# Mutations in a minibinder against a DUF86 domain-containing protein

The target was a DUF86 domain-containing protein.

Target sequence: MRKDDRIRIRHMLDAAKEAISFIKGKKRGDLDTDRMLVLSLVKSIEIMGEAASKVTKESRDNHLEVPWLNIIGMRNRLIHVYFDIDLDRVWDTITDDLPPVIAALEKIVQKEEKPSSLE

Starting binder sequence: PSRLMREEIQAVFDFLMRIPGVPEEDARAIADALKSGMLTSMIFAQAFVVALRGKLDEARLERVANGLADILSEYKRRARQ

Structure prediction before any mutation:
Amino acid sequence: MRKDDRIRIRHMLDAAKEAISFIKGKKRGDLDTDRMLVLSLVKSIEIMGEAASKVTKESRDNHLEVPWLNIIGMRNRLIHVYFDIDLDRVWDTITDDLPPVIAALEKIVQKEEKPSSLE
Amino acid sequence: PSRLMREEIQAVFDFLMRIPGVPEEDARAIADALKSGMLTSMIFAQAFVVALRGKLDEARLERVANGLADILSEYKRRARQ
């Protein structure tokens, strides 16, 4: 895997983990009253999508367990007209979708940093 | 399955049948996967997107990926009312 692709995958992983950390101890209803939290979650999703869009097609095709098209498109699906953010979808994305994506990205990073072929 | 689940299954099937090149048997299998809860995360939805890669160009795959996400999100919202 190219060095640049490894870096971008780490950026995806870090942003996803940061989003999870932001909602720790929070409830869906907190998104109705905490605008800074909402904007931080949307920004983390944007960072993931931007990094994913810059991963080479070769690397994306070698890691089809990652939902590349959904990750790249996430931001556009969260924003409606008049800057109306879909709070249900933000919440569901972070709580339902990110954990298995994090697991897939962690496996990729582990293989690239510490291959187990010598063990 | 609940009435809402049956509506979701039908919505997924109808959506996929509007995309040129999606075989009916694939559209049925994907929609029916809702019964097992297999369409509740991006990782599991991705398996079905991957299954269509050899049959659709990238633009239609993108429509599938985003459209499935939209339908799943809408029905999660309805289930909460």

All structures and effects described here were predicted by computation, and none was measured in an experiment.

## R53H+E58K+R80K

With R53H+E58K+R80K, the binder's predicted hold on the target loosened greatly relative to the starting design. Binder loop residue R53 had formed a salt bridge with target D61 and rested against L64, despite the like charge of target K57 nearby. In helix 4 of the binder, R80 had paired with target D92, while E58 only grazed target L69. The mutant could not be placed reliably on the target. Disrupted salt bridges were a plausible cause, but no single mutation could be blamed.

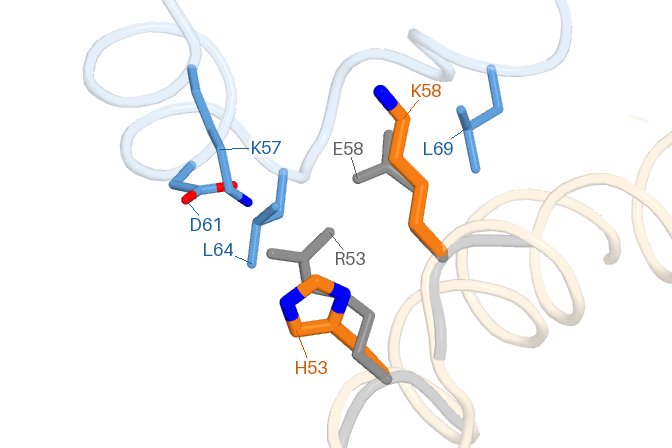
R53H and E58K overlaid on the earlier pose near target K57, D61, L64 and L69, with old side chains gray, new ones orange and target residues blue. In every panel, a dashed line is a polar contact in that particular model; some don't hold up in repeat predictions, and the text doesn't count them.

## S41I+M42W+R77Q

In the presence of S41I+M42W+R77Q, modelled binding appeared sharply diminished. Binder M42, in helix 3, had lain against target P67, N70 and D97, with its neighbor S41 just reaching D97. Binder R77, in helix 4, had formed salt bridges with target D86 and D88. No dependable complex emerged for the mutant. Tryptophan may have been too bulky for its site, although the three effects could not be separated.

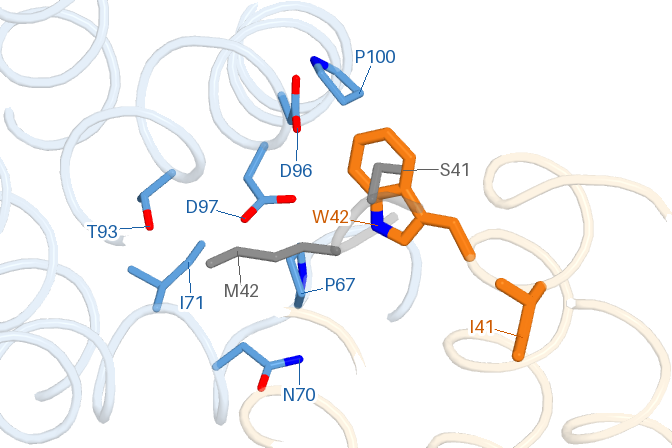
M42W and S41I overlaid on the earlier pose near target P67, N70, I71 and D97.

## A65L

The A65L mutant was predicted to associate far less readily than the running best, still the starting design. Binder A65, in helix 4, had sat against target L69, and with leucine there the binding arrangement became uncertain. A methyl group fits where two surfaces approach closely, so the larger, branched side chain probably lacked room.

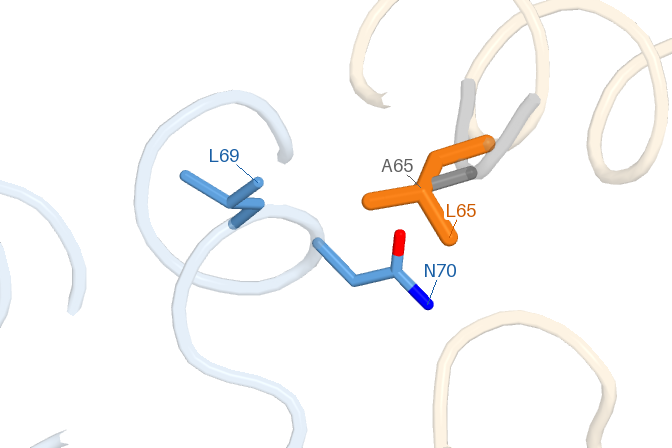
A65L beside target L69 and N70.

## M42F

With M42F, the computed hold on the target tightened greatly. Like methionine, binder F42 touched target P67, N70 and D97 and made a backbone hydrogen bond to D97, but it also reached target I71, M74 and T93. The broad, rigid ring seemed to fill a partly hydrophobic pocket that the slender methionine had left incompletely occupied. This mutant became the running best.

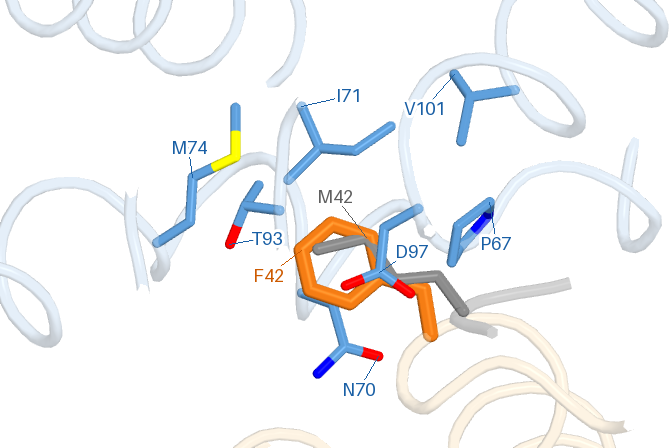
M42F among target P67, N70, I71, M74, T93 and D97.

## R77Q with F42

In the presence of R77Q, predicted binding appeared much diminished. In the running best, binder R77 had only brushed target D88, yet the glutamine mutant had no well-defined position on the target. So marginal a contact did not explain so large an effect.

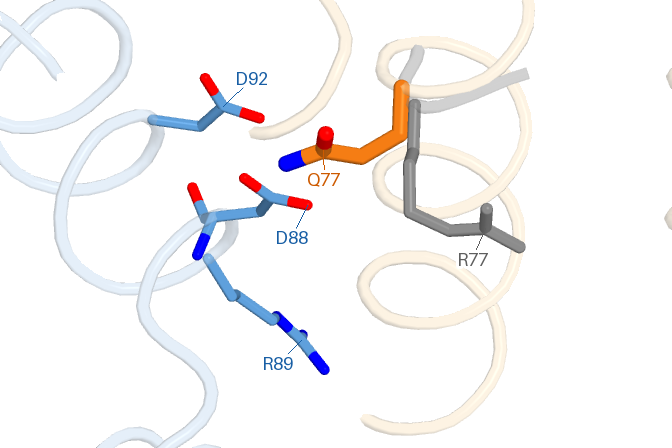
R77Q overlaid on the earlier pose near target D88, R89 and D92.

## F42L+I43Y+D70E

The F42L+I43Y+D70E mutant was predicted to associate far less readily than the running best. Binder L42 lost target I71, M74 and T93, along with the backbone hydrogen bond to D97. Binder Y43 found no lasting partner where isoleucine had met target P100. In helix 4, E70 kept the aspartate's salt bridge to target R89 but not the one to target R77.

Elsewhere, hydrogen bonds disappeared from binder T40 and S41 to target D97, and from binder A65 to target N70. New contacts from binder N66 and A69 to target R77 evidently did not compensate. The spread of these changes suggested that the mutations together had shifted the binder's seating.

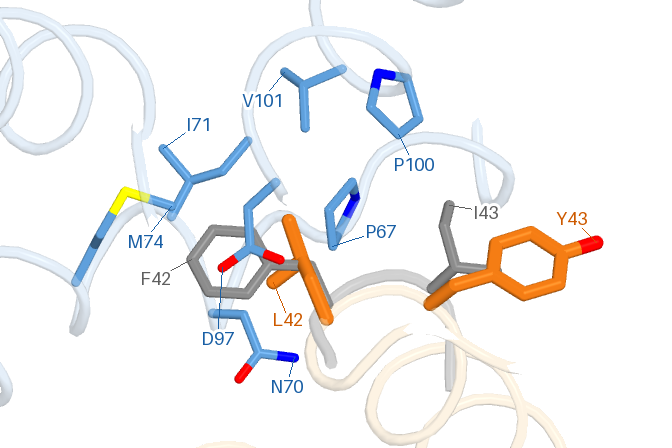
F42L and I43Y near target P67, I71, M74, D97 and P100.

## I43Q

With I43Q, the modelled hold on the target tightened. This helix 3 position lay against target P100 before and after, and the only other change was that binder F42 lost touch with target I71. The contacts therefore did not account for the gain, although a flexible polar side chain may have suited the site better than isoleucine. The running best now carried M42F+I43Q.

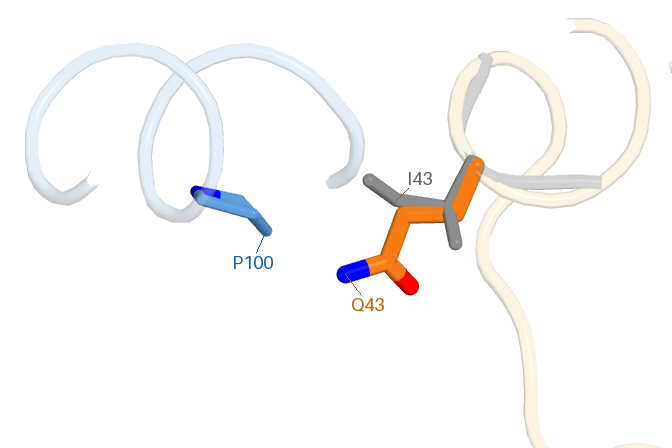
I43Q beside target P100.

## R77Q with F42 and Q43

When R77Q was added to this new background, predicted binding appeared essentially unaffected, and the mutation was not kept. Binder R77 had formed salt bridges with target D86 and D88, whereas glutamine simply leaned on D88. Surface salt bridges can contribute little because water competes for the charges. However, the same mutation had been very costly before I43Q, a difference the contacts left unexplained.

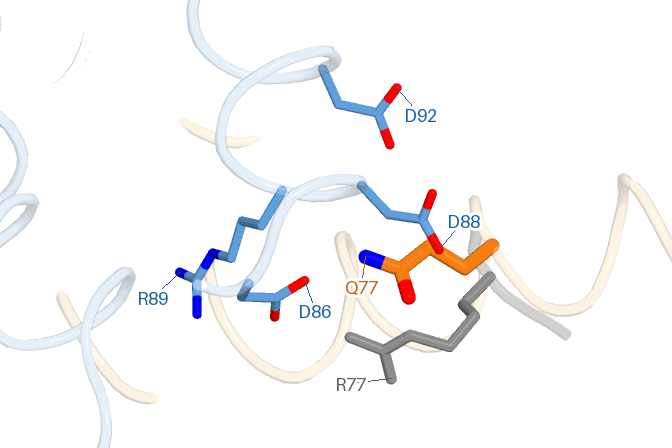
R77Q near target D86, D88, R89 and D92.

## V50A

The V50A mutant was computed to associate much less readily than the running best. Binder V50, in helix 3, had nestled against target L64, while alanine made no persistent contact. Trimming the valine probably uncovered a small but valuable hydrophobic patch.

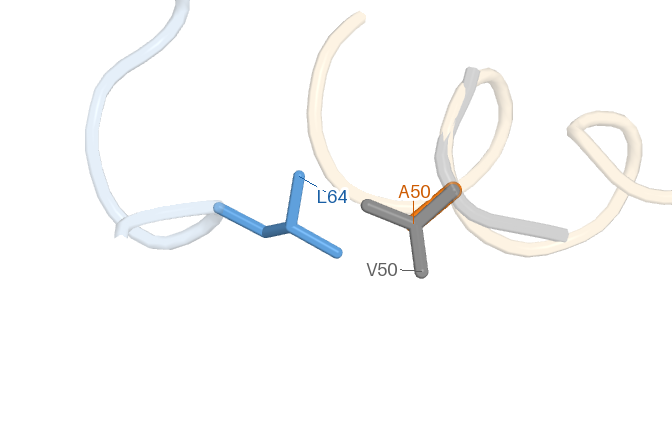
V50A beside target L64.

## A69E

With A69E, the predicted hold on the target loosened. Binder A69, in helix 4, had scarcely reached target N70 and R89. Glutamate gained a hydrogen bond to N70 and salt bridges with target R77 and R89, but it also approached the negative charge of target D97. Meanwhile, binder F42 exchanged its contact with target T93 for one with I71. Repulsion and the cost of stripping water from a carboxylate may have outweighed the new bonds.

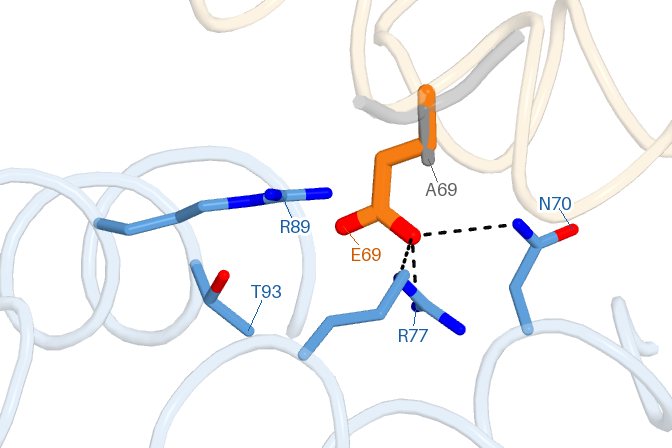
A69E among target N70, R77, R89 and T93.

## L61F

In the presence of L61F, computed binding appeared severely diminished. Binder L61, in helix 4, had made only glancing contact with target L69, and the mutant gave no trustworthy bound structure. The ring might have crowded the interface or disturbed the binder's own helices, but the contacts could not settle the cause.

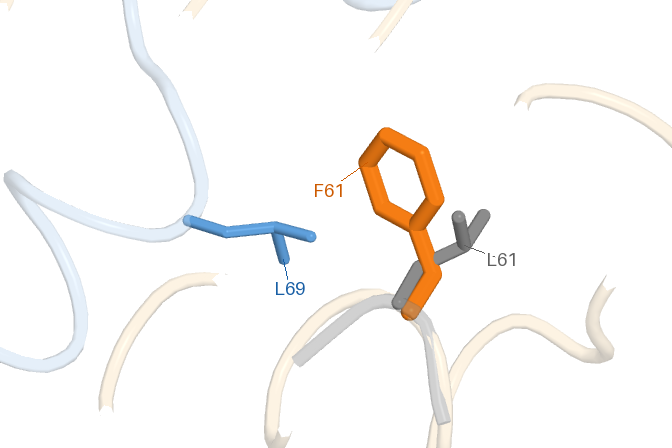
L61F overlaid on the earlier pose beside target L69.

## T40S+N66L+S73F

The T40S+N66L+S73F mutant was predicted to associate about as readily as the running best, and it was not carried forward. Binder loop residue S40 preserved threonine's hydrogen bond to target D97. In helix 4, L66 added target G73 to an existing contact with target R77, and F73 extended beyond target R89 to D92 and T93. Binder F42 also regained target I71. The wider contact brought no net benefit, though opposing effects could have cancelled.

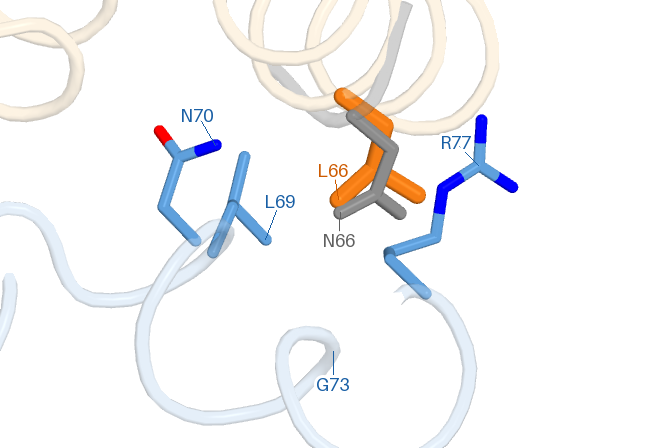
N66L near target L69, N70, G73 and R77.

## F42L

With F42L alone, the modelled hold on the target loosened greatly. Leucine retained target P67, N70 and D97, including the backbone hydrogen bond, but fell short of M74 and T93. Binder T40 and S41 lost their hydrogen bonds to target D97, and binder D70 lost its salt bridge to target R77, which now met binder N66 and A69. This resembled F42L+I43Y+D70E and supported the inference that the phenyl ring both filled the pocket and positioned the surrounding polar contacts.

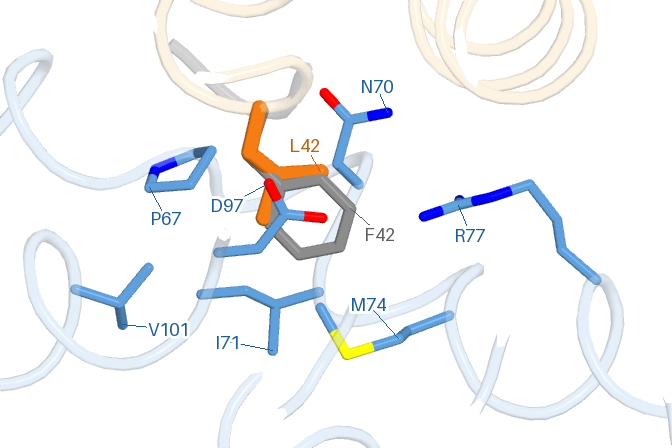
F42L among target P67, N70, M74, R77 and D97.

## T40D

In the presence of T40D, predicted binding appeared strongly diminished. Binder T40 had hydrogen-bonded to target D97, whereas aspartate lay against target D96 and D97 without that bond. Added contacts from binder F42 to target I71 and from binder D70 to target R77 did not rescue it. Threonine and serine can both donate a hydrogen bond to a carboxylate, and replacing that donor with a negative charge probably turned attraction into repulsion.

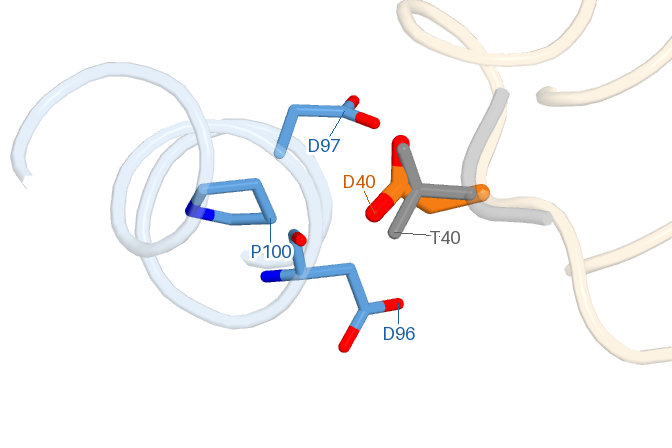
T40D near target D96, D97 and P100.

## A65G

The A65G mutant was expected to associate far less readily than the running best. Glycine kept the backbone hydrogen bond to target N70 but lost the contact with target L69, and its flexibility may also have weakened binder helix 4. Together with A65L, this suggested a site that needed a side chain but had space only for a small one.

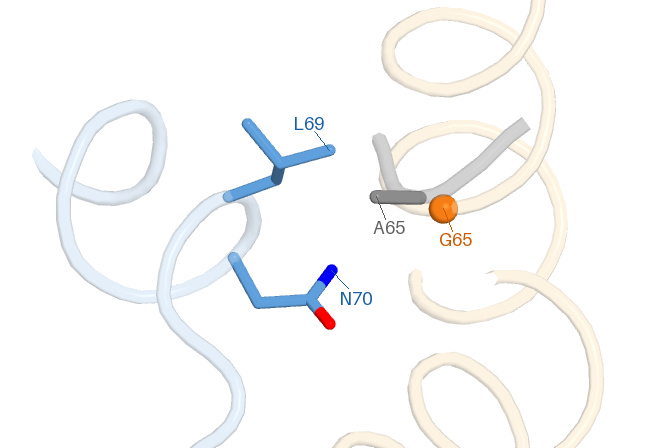
A65G beside target L69 and N70.

## S41I+F48A+R77Q

With S41I+F48A+R77Q, the predicted hold on the target tightened, and all three mutations were kept. In binder helix 3, I41 maintained serine's backbone hydrogen bond to target D97, while position 48 had no consistent target contact before or after. Binder Q77 again traded salt bridges with target D86 and D88 for simple contact with D88.

Elsewhere, binder V49 came to rest on target L69, and binder S73 gained a hydrogen bond to target R89. A small adjustment of the helices could have produced these contacts, but no individual mutation could be credited.

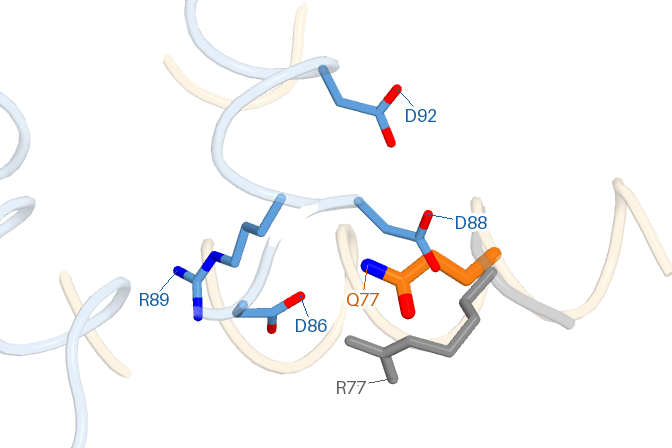
R77Q near target D86, D88, R89 and D92.

## S41I+M42F+I43Q+F48A+R77Q

The best design overall combined these mutations. It was predicted to bind far better than the starting design, and its interface was modelled with confidence.

Final binder sequence: PSRLMREEIQAVFDFLMRIPGVPEEDARAIADALKSGMLTIFQFAQAAVVALRGKLDEARLERVANGLADILSEYKQRARQ

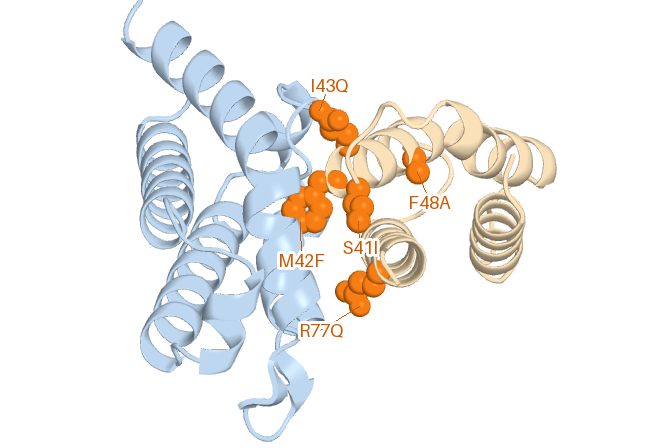
The whole final complex, with the target pale blue, the binder pale orange and side chains that differ from the start as orange spheres.

The predictions favored closely fitted nonpolar side chains at three binder positions: phenylalanine at 42, reaching target M74 and T93; valine at 50, against target L64; and alanine at 65, against target L69. They also favored a hydroxyl side chain at binder position 40, facing target D97, and glutamine over isoleucine at 43.

Around these positions, binder Q46 hydrogen-bonded to the target backbone at L64 and V66. Binder R53, K76 and R80 paired with target D61, D96 and D92, respectively, while binder E58 paired with target R60 and binder D70 with target R77 and R89. None of these binder residues was mutated alone, so their individual worth remained uncertain.

The predictions argued against shrinking binder positions 42, 50 or 65, against leucine at 65 or phenylalanine at 61, and against acidic side chains at 40 or 69, close to target D97.